# Shaping a minibinder against a periplasmic heavy metal sensor

A histidine on a loop sat at the heart of the binding site on this periplasmic heavy metal sensor from Pseudomonadota. To one side lay a helix bearing alanines and glutamates, and to the other a phenylalanine among largely polar neighbours.

Target sequence: MHAFLALCLLLFCATDAPAQSPYAGEEQRRIKSLSPERIEALEAGHGLGYAKAAELNGYPGPRHVLDLADELSLSERQRARTQALFESMQARASELGRELIAAEAELDRAFAERKITSKRLGELLADSARIEGELRRVHLQAHLDQVEMLDEAQVAEYLRLRGYGKQAGAHSHQHQH

Starting binder, a helical protein of 68 residues: MTPEELRKTVREIREDIAKAERALARIEEIAGDPGKRDELLELVEIVDWRLFIAKYKNRQAYNALLAQ

The two are predicted to dock like this:
């Protein structure tokens, strides 16, 4: 009797609870595909990883260039241009973020009202994909514009300070100025 | 910078700090749940951005006051 119960307990404890969705609890959201924090970040023009392709391939962005302005020895002109770039990027990203939120809200509503069709789904997704593509472009373009404002030594120092390429001391010492 | 502009900027900074605090509270709530790793990473990035933008706004106010 006791050995059988102990074995059942061990087997029960060795199995994960079946089928609980990683989405559990999210059905209570106003827009179920977007957390409240992500909505607020989109409204504020946060990058949300949209510029990783630039950042991780040696194209500094204006946010972190401003944060490191002293360490990078930015001139007054470079600081002013970087500040203007950051503000322009953030303003445009905020506008597109609100459009993306609205597009996601419409998709959520269409499903919630059970009026979605394959045709309408395609239309809604084309719209949100266009908006999200433009949002990514705003962030990536800011990195393209930023790198043109810096010299090669400043870019190299940015990459070092951000921790990219740790052990890069074995890398070629070609700091081209 | 007018007193009204400064009060508006301070309110915005306080809002950014409040949003960072709520994100930190959520981080504490989910920190031990391996099923929430993607949410946790996103929250940490959001906090970092909120602290940056609050600092940025405060620096703008400081520079404007210094220029008076």
């Amino acid at each position: 009797m006791h050995a059988f119960l102990a074995l059942c307990l061990l087997l029960f404890c060795a199995t994960d609870a079946p089928a609980q969705s990683p989405y559990a609890g999210e059905e209570q959201r106003r827009i179920k595909s977007l957390s409240p924090e992500r909505i607020e970040a989109l409204e504020a023009g946060h990058g949300l990883g949209y510029a990783k392709a630039a950042e991780l391939n040696g194209y500094p962005g204006p946010r972190h260039v401003l944060d490191l302005a002293d360490e990078l020895s930015l001139s007054e002109r470079q600081r002013a241009r970087t500040q203007a770039l950051f503000e322009s990027m953030q303003a445009r990203a905020s506008e597109l973020g609100r459009e993306l939120i609205a597009a996601e809200a419409e998709l959520d509503r269409a499903f919630a009202e059970r009026k979605i069709t394959s045709k309408r789904l395609g239309e809604l997704l084309a719209d949100s994909a266009r908006i999200e593509g433009e949002l990514r472009r705003v962030h990536l373009q800011a990195h393209l514009d930023q790198v043109e404002m810096l010299d090669e030594a400043q870019v190299a120092e940015y990459l070092r300070l951000r921790g990219y390429g740790k052990q890069a001391g074995a890398h070629s010492h070609q700091h081209q100025h | 910078m007018t007193p009204e502009e400064l009060r508006k900027t301070v309110r915005e900074i306080r809002e950014d700090i409040a949003k960072a605090e709520r994100a930190l509270a959520r981080i504490e709530e989910i920190a031990g749940d391996p099923g929430k790793r993607d949410e946790l990473l996103e929250l940490v990035e959001i906090v970092d951005w909120r602290l940056f933008i609050a600092k940025y706004k405060n620096r703008q106010a400081y520079n404007a006051l210094l220029a008076q």

All structures and effects described here came from computation, not from laboratory measurement. Each round mutated the best design so far and was compared with it.

## The binder's second helix and its neighbours

Round 1 tried R59V, and predicted binding was weaker. The binder's Arg59, on its second helix, had only grazed the target's Leu66, and the valine variant could not be placed reliably on the target. So slight a contact did not explain the loss.

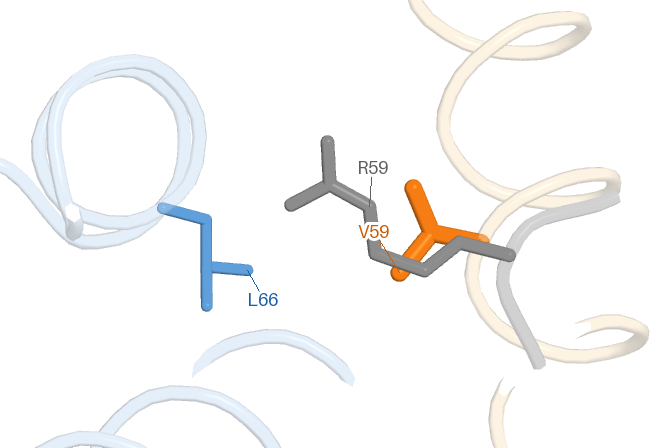
R59V beside the target's Leu66, with the old side chain in gray, the new one in orange and target residues in blue. Throughout, dashed lines are the polar contacts of just the one model drawn; some don't hold up in repeat predictions, and the text doesn't count them.

In round 2, W49D was predicted to diminish binding. The binder's Trp49 had rested against the target's Ala44, His46 and Arg63, while the variant had no dependable binding mode. Removing the ring, introducing a charge that is costly to bury, or both could have been responsible.

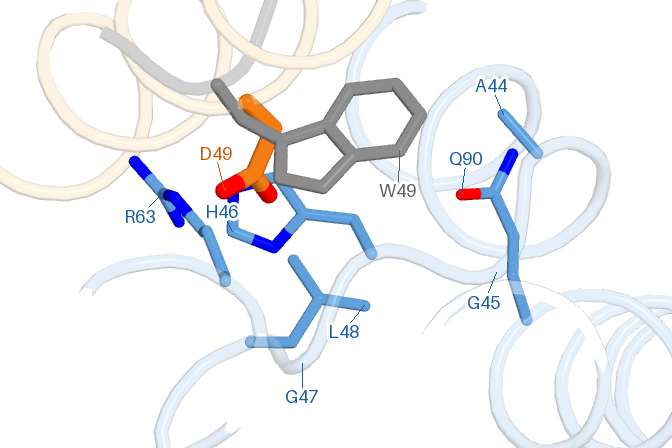
W49D, laid onto the earlier design's pose, near the target's Ala44, His46 and Arg63.

Round 3 combined K19I/F52Q and weakened predicted binding. Lys19, on the binder's first helix, had leaned on the target's Glu40, and Phe52, on the second, had lain against the target's Arg63, Asp67 and Phe86. The new complex was uncertain. Glutamine may have been a poor substitute for a flat aromatic face, but the two mutations' effects could not be separated.

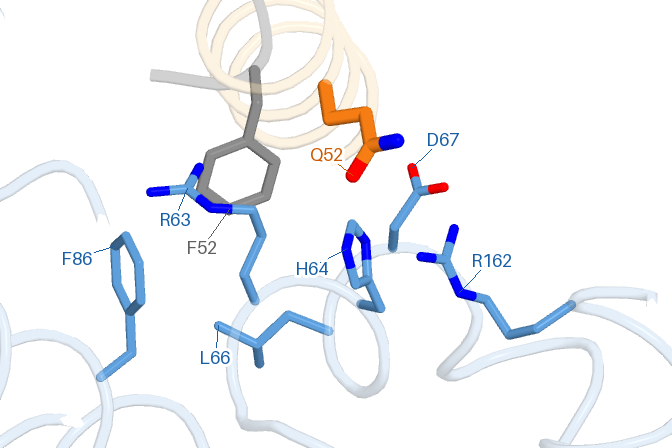
F52Q among the target's Arg63, Leu66, Asp67 and Phe86.

K19Y, alone in round 4, also gave weaker predicted binding. Lysine had offered the target's Glu40 a flexible chain with a complementary charge, and tyrosine has neither feature. That was a plausible cause, though no trustworthy structure emerged to support it.

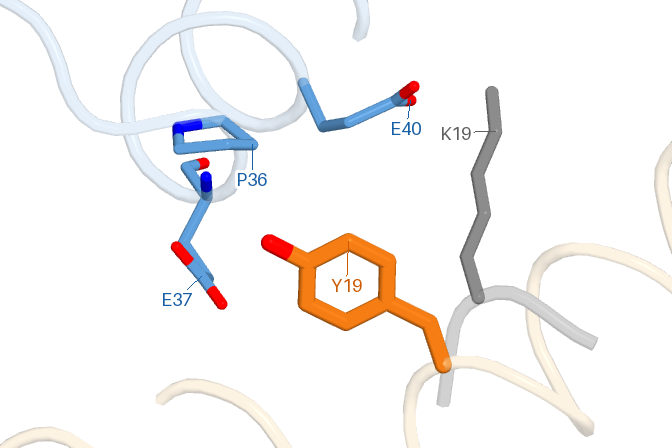
K19Y near the target's Pro36, Glu37 and Glu40.

With Y56L in round 5, predicted binding fell. The binder's Tyr56 had nestled among the target's Leu66, Gln83, Phe86 and Glu87, hydrogen bonding to the last. The variant's placement was unresolved, perhaps because leucine kept the hydrophobic character but supplied neither ring nor hydroxyl.

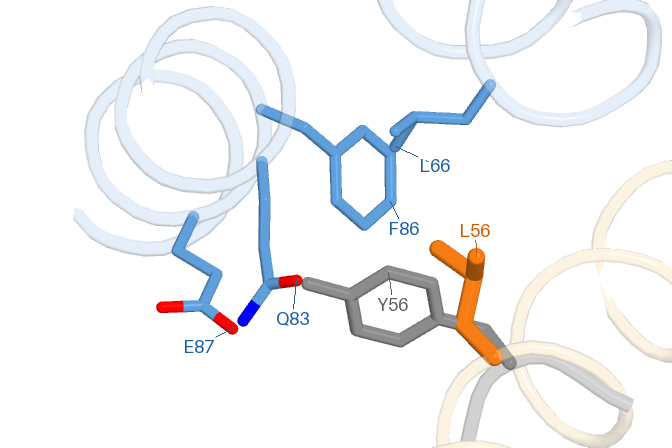
Y56L, laid onto the earlier design's pose, with the target's Leu66, Gln83, Phe86 and Glu87.

Round 6 paired R22H/D48Y, which was predicted to diminish binding. Both original residues had formed salt bridges: the binder's Arg22 with the target's Glu40, and the binder's Asp48 with the target's Arg63. No convincing complex was found. Mostly neutral histidine and uncharged tyrosine presumably gave up those pairings, at individual costs that remained unknown.

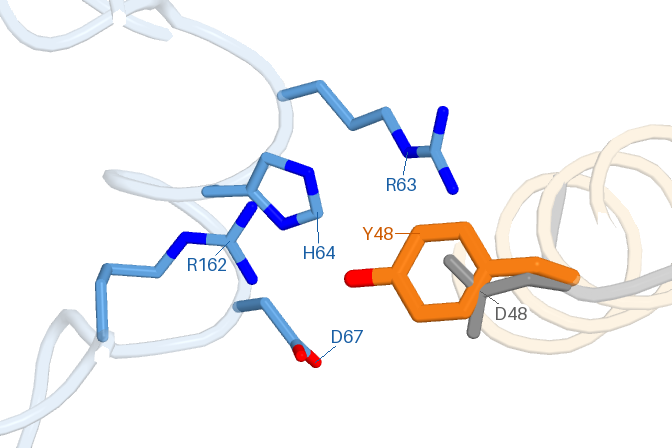
D48Y, laid onto the earlier design's pose, near the target's Arg63, His64 and Asp67.

## Beside the target's histidine loop

Round 7 introduced I53D, and predicted binding was stronger. The binder's Ile53 had made a hydrophobic contact with the target's Phe86, whereas Asp53 hydrogen bonded to the target's His46 and Gln90. A position that had looked hydrophobic thus had two polar partners within reach, which probably repaid the cost of bringing a carboxylate into the interface.

Nearby, the binder's Trp49 traded the target's Ala44 for Gly47. The target's His46 gained a contact with the binder's Arg50 and lost a backbone hydrogen bond with the binder's Glu45. I53D was carried forward.

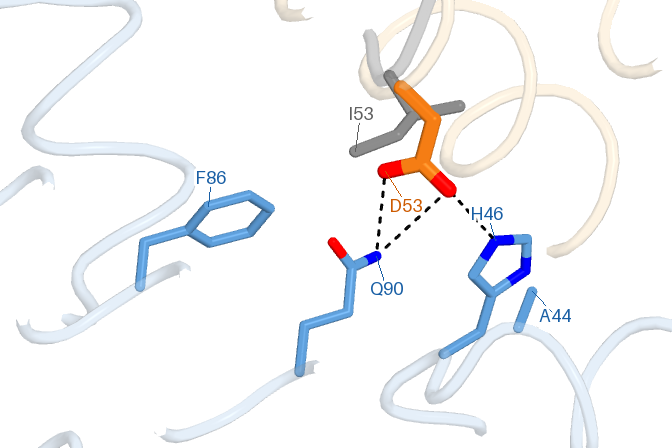
I53D with the target's His46, Phe86 and Gln90.

E45W, in round 8, left predicted binding weaker. In the best design so far, the binder's Glu45 had hydrogen bonded to the backbone of the target's Gly49. Tryptophan merely brushed the target's Arg63, so its bulk apparently bought too little to replace that bond.

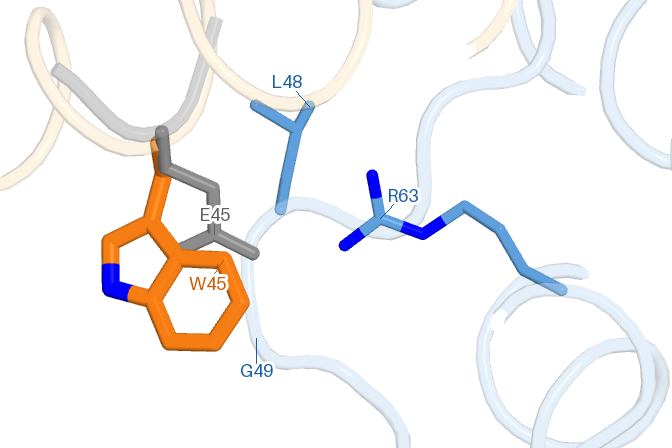
E45W near the target's Leu48, Gly49 and Arg63.

## Along the target's alanine and glutamate helix

Round 9 reversed a charge with E42R, and predicted binding was far weaker. The binder's Glu42 had formed a salt bridge with the target's Arg38. The variant found no reliable position, consistent with an attraction having become a repulsion between two arginines.

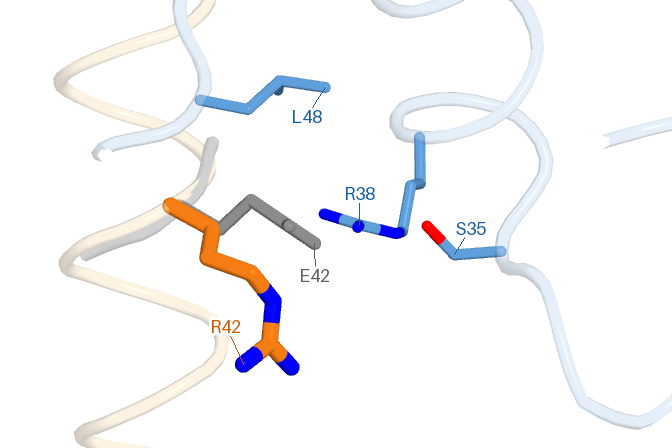
E42R with the target's Ser35, Arg38 and Leu48.

In round 10, K19T was predicted to diminish binding. Threonine scarcely reached the target's Glu40, where lysine had rested, and the binder's Ile46 lost its contact with the target's Ala41. Like isoleucine and tyrosine before it, threonine lacked the flexible reach and positive charge that seemed to suit this position.

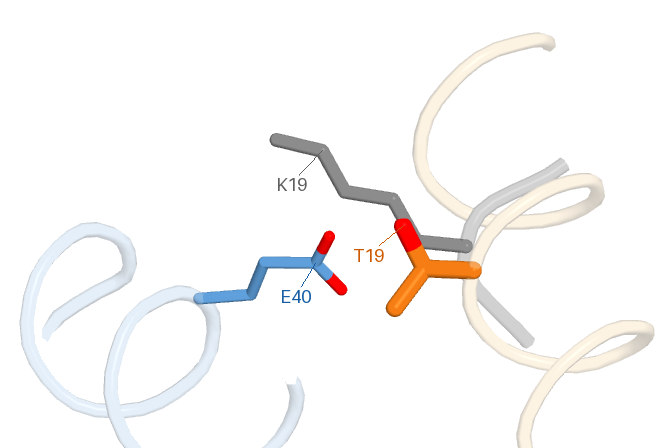
K19T beside the target's Glu40.

Round 11 tried I46Y/F52K, and predicted binding dropped steeply. The binder's Ile46 had fitted against the target's Glu37 and Ala41, while its Phe52 had covered the target's Arg63, Leu66, Asp67 and Phe86. The resulting arrangement was too uncertain to read. Tyrosine may have crowded the helix, or lysine may have lost the ring's contacts and repelled Arg63, but neither was tested alone.

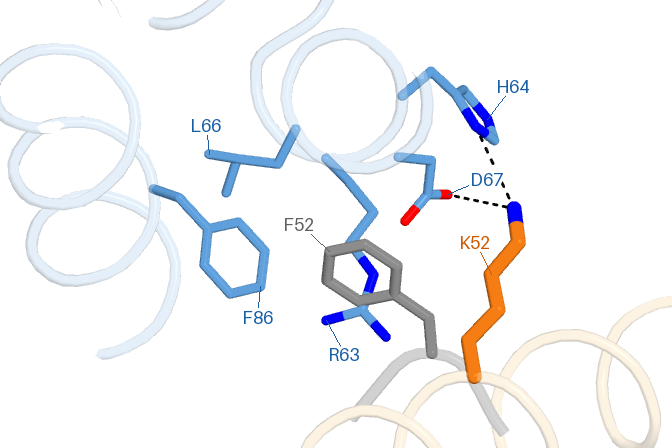
F52K among the target's Arg63, Leu66, Asp67 and Phe86.

## The centre of the interface and the Phe86 patch

W49G/R59K, in round 12, was predicted to boost binding. The binder's Trp49 had touched the target's His46, Gly47, Arg63 and Phe86, but glycine only skimmed His46 and Arg63. The binder's Arg59 had lacked a stable partner, and Lys59 sat near the like charge of the target's Arg79. Elsewhere, the binder's Arg26 gained a contact with the target's Glu37.

The contacts at the mutated positions did not explain the gain. Removing a bulky ring might have let the helices settle differently, which would suggest that W49D had suffered from its aspartate. Neither mutation could be credited alone, and both were kept alongside I53D.

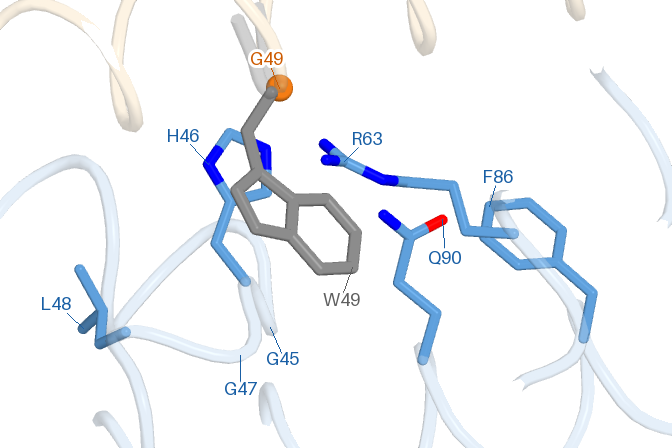
W49G with the target's His46, Gly47, Arg63 and Phe86.

Round 13 made Y56T, for much weaker predicted binding. The binder's Tyr56 had contacted the target's Leu66 and Phe86 and hydrogen bonded to its Glu87. Threonine held no lasting contact, and the binder's Arg26 lost the target's Glu37. A hydroxyl on so short a side chain apparently could not span the gap.

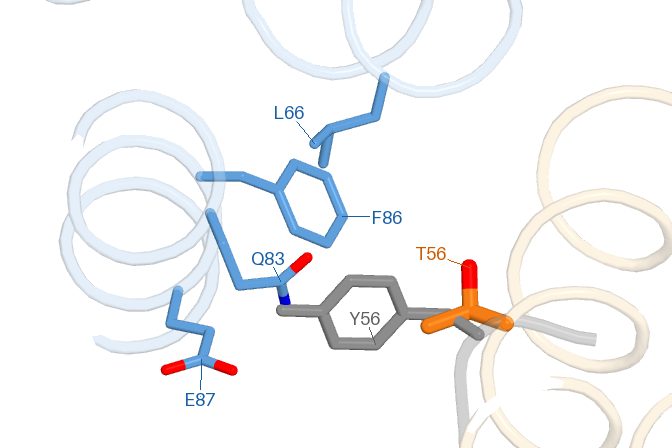
Y56T near the target's Leu66, Gln83, Phe86 and Glu87.

After E42T/Y56Q in round 14, predicted binding was weaker. The binder's position 42 lost its salt bridge to the target's Arg38, keeping only faint contact with that residue and Leu48. The binder's Gln56 exchanged the tyrosine's contacts for a hydrogen bond to the target's Gln83, and its Arg26 again left the target's Glu37. The new bond may have made this loss milder than that from Y56T, although the paired mutations blurred the comparison.

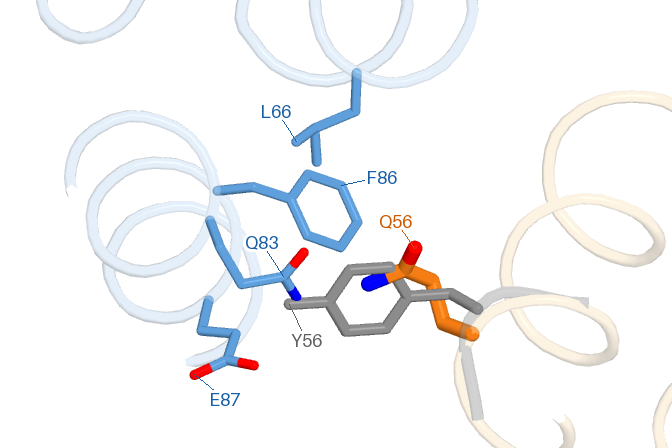
Y56Q with the target's Leu66, Gln83, Phe86 and Glu87.

## Over the target's Ala41 and Ala44

Round 15 introduced R50F, and predicted binding was far stronger. The binder's Arg50 had hydrogen bonded to the backbone of the target's Glu40 and leaned on its His46. Phenylalanine gave up that bond but lay across the target's Glu40, Ala41, Ala44 and His46. The small alanines probably formed a shallow nonpolar shelf better suited to a ring than to a charged group. The mutation was kept.

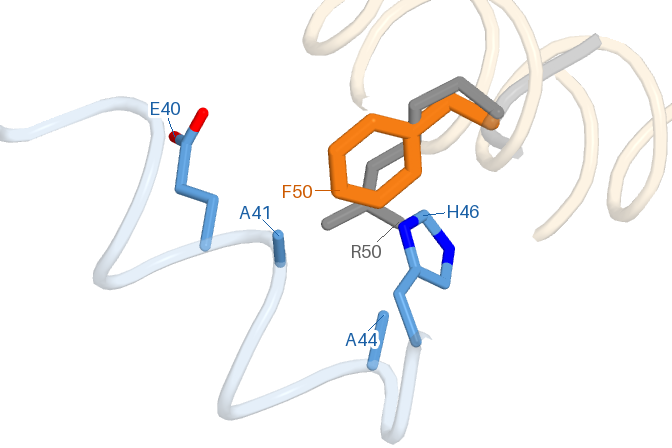
R50F with the target's Glu40, Ala41, Ala44 and His46.

## The interface as a whole

The best design overall carried W49G/R50F/I53D/R59K. Its interface was modelled with confidence, and its predicted binding was far stronger than that of the starting design.

Final sequence: MTPEELRKTVREIREDIAKAERALARIEEIAGDPGKRDELLELVEIVDGFLFDAKYKNKQAYNALLAQ

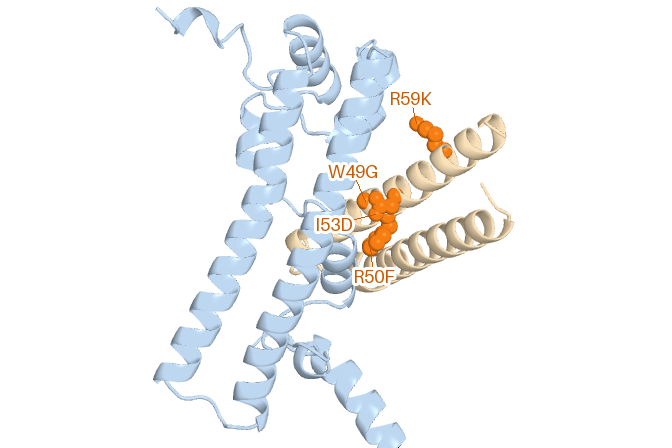
The final complex, with the target in pale blue, the binder in pale orange and side chains that differ from the start as orange spheres.

The predictions favored an interface carried by the binder's second helix: phenylalanine at 50 over the target's alanines, aspartate at 53 for its His46 and Gln90, and tyrosine at 56 to reach its Phe86 and Glu87. The binder's Ile46 and Phe52 added nonpolar contact, though they were changed only in paired mutations.

Around this core, the predictions favored complementary charges, with the binder's Glu42 facing the target's Arg38 and its Lys19 facing the target's Glu40. Less direct evidence supported the salt bridges of the binder's Arg22 and Asp48. The choices to avoid in the binder were a positive charge at 42, an uncharged residue at 19, tryptophan at 45, aspartate at 49, valine at 59 and loss of the ring at 56.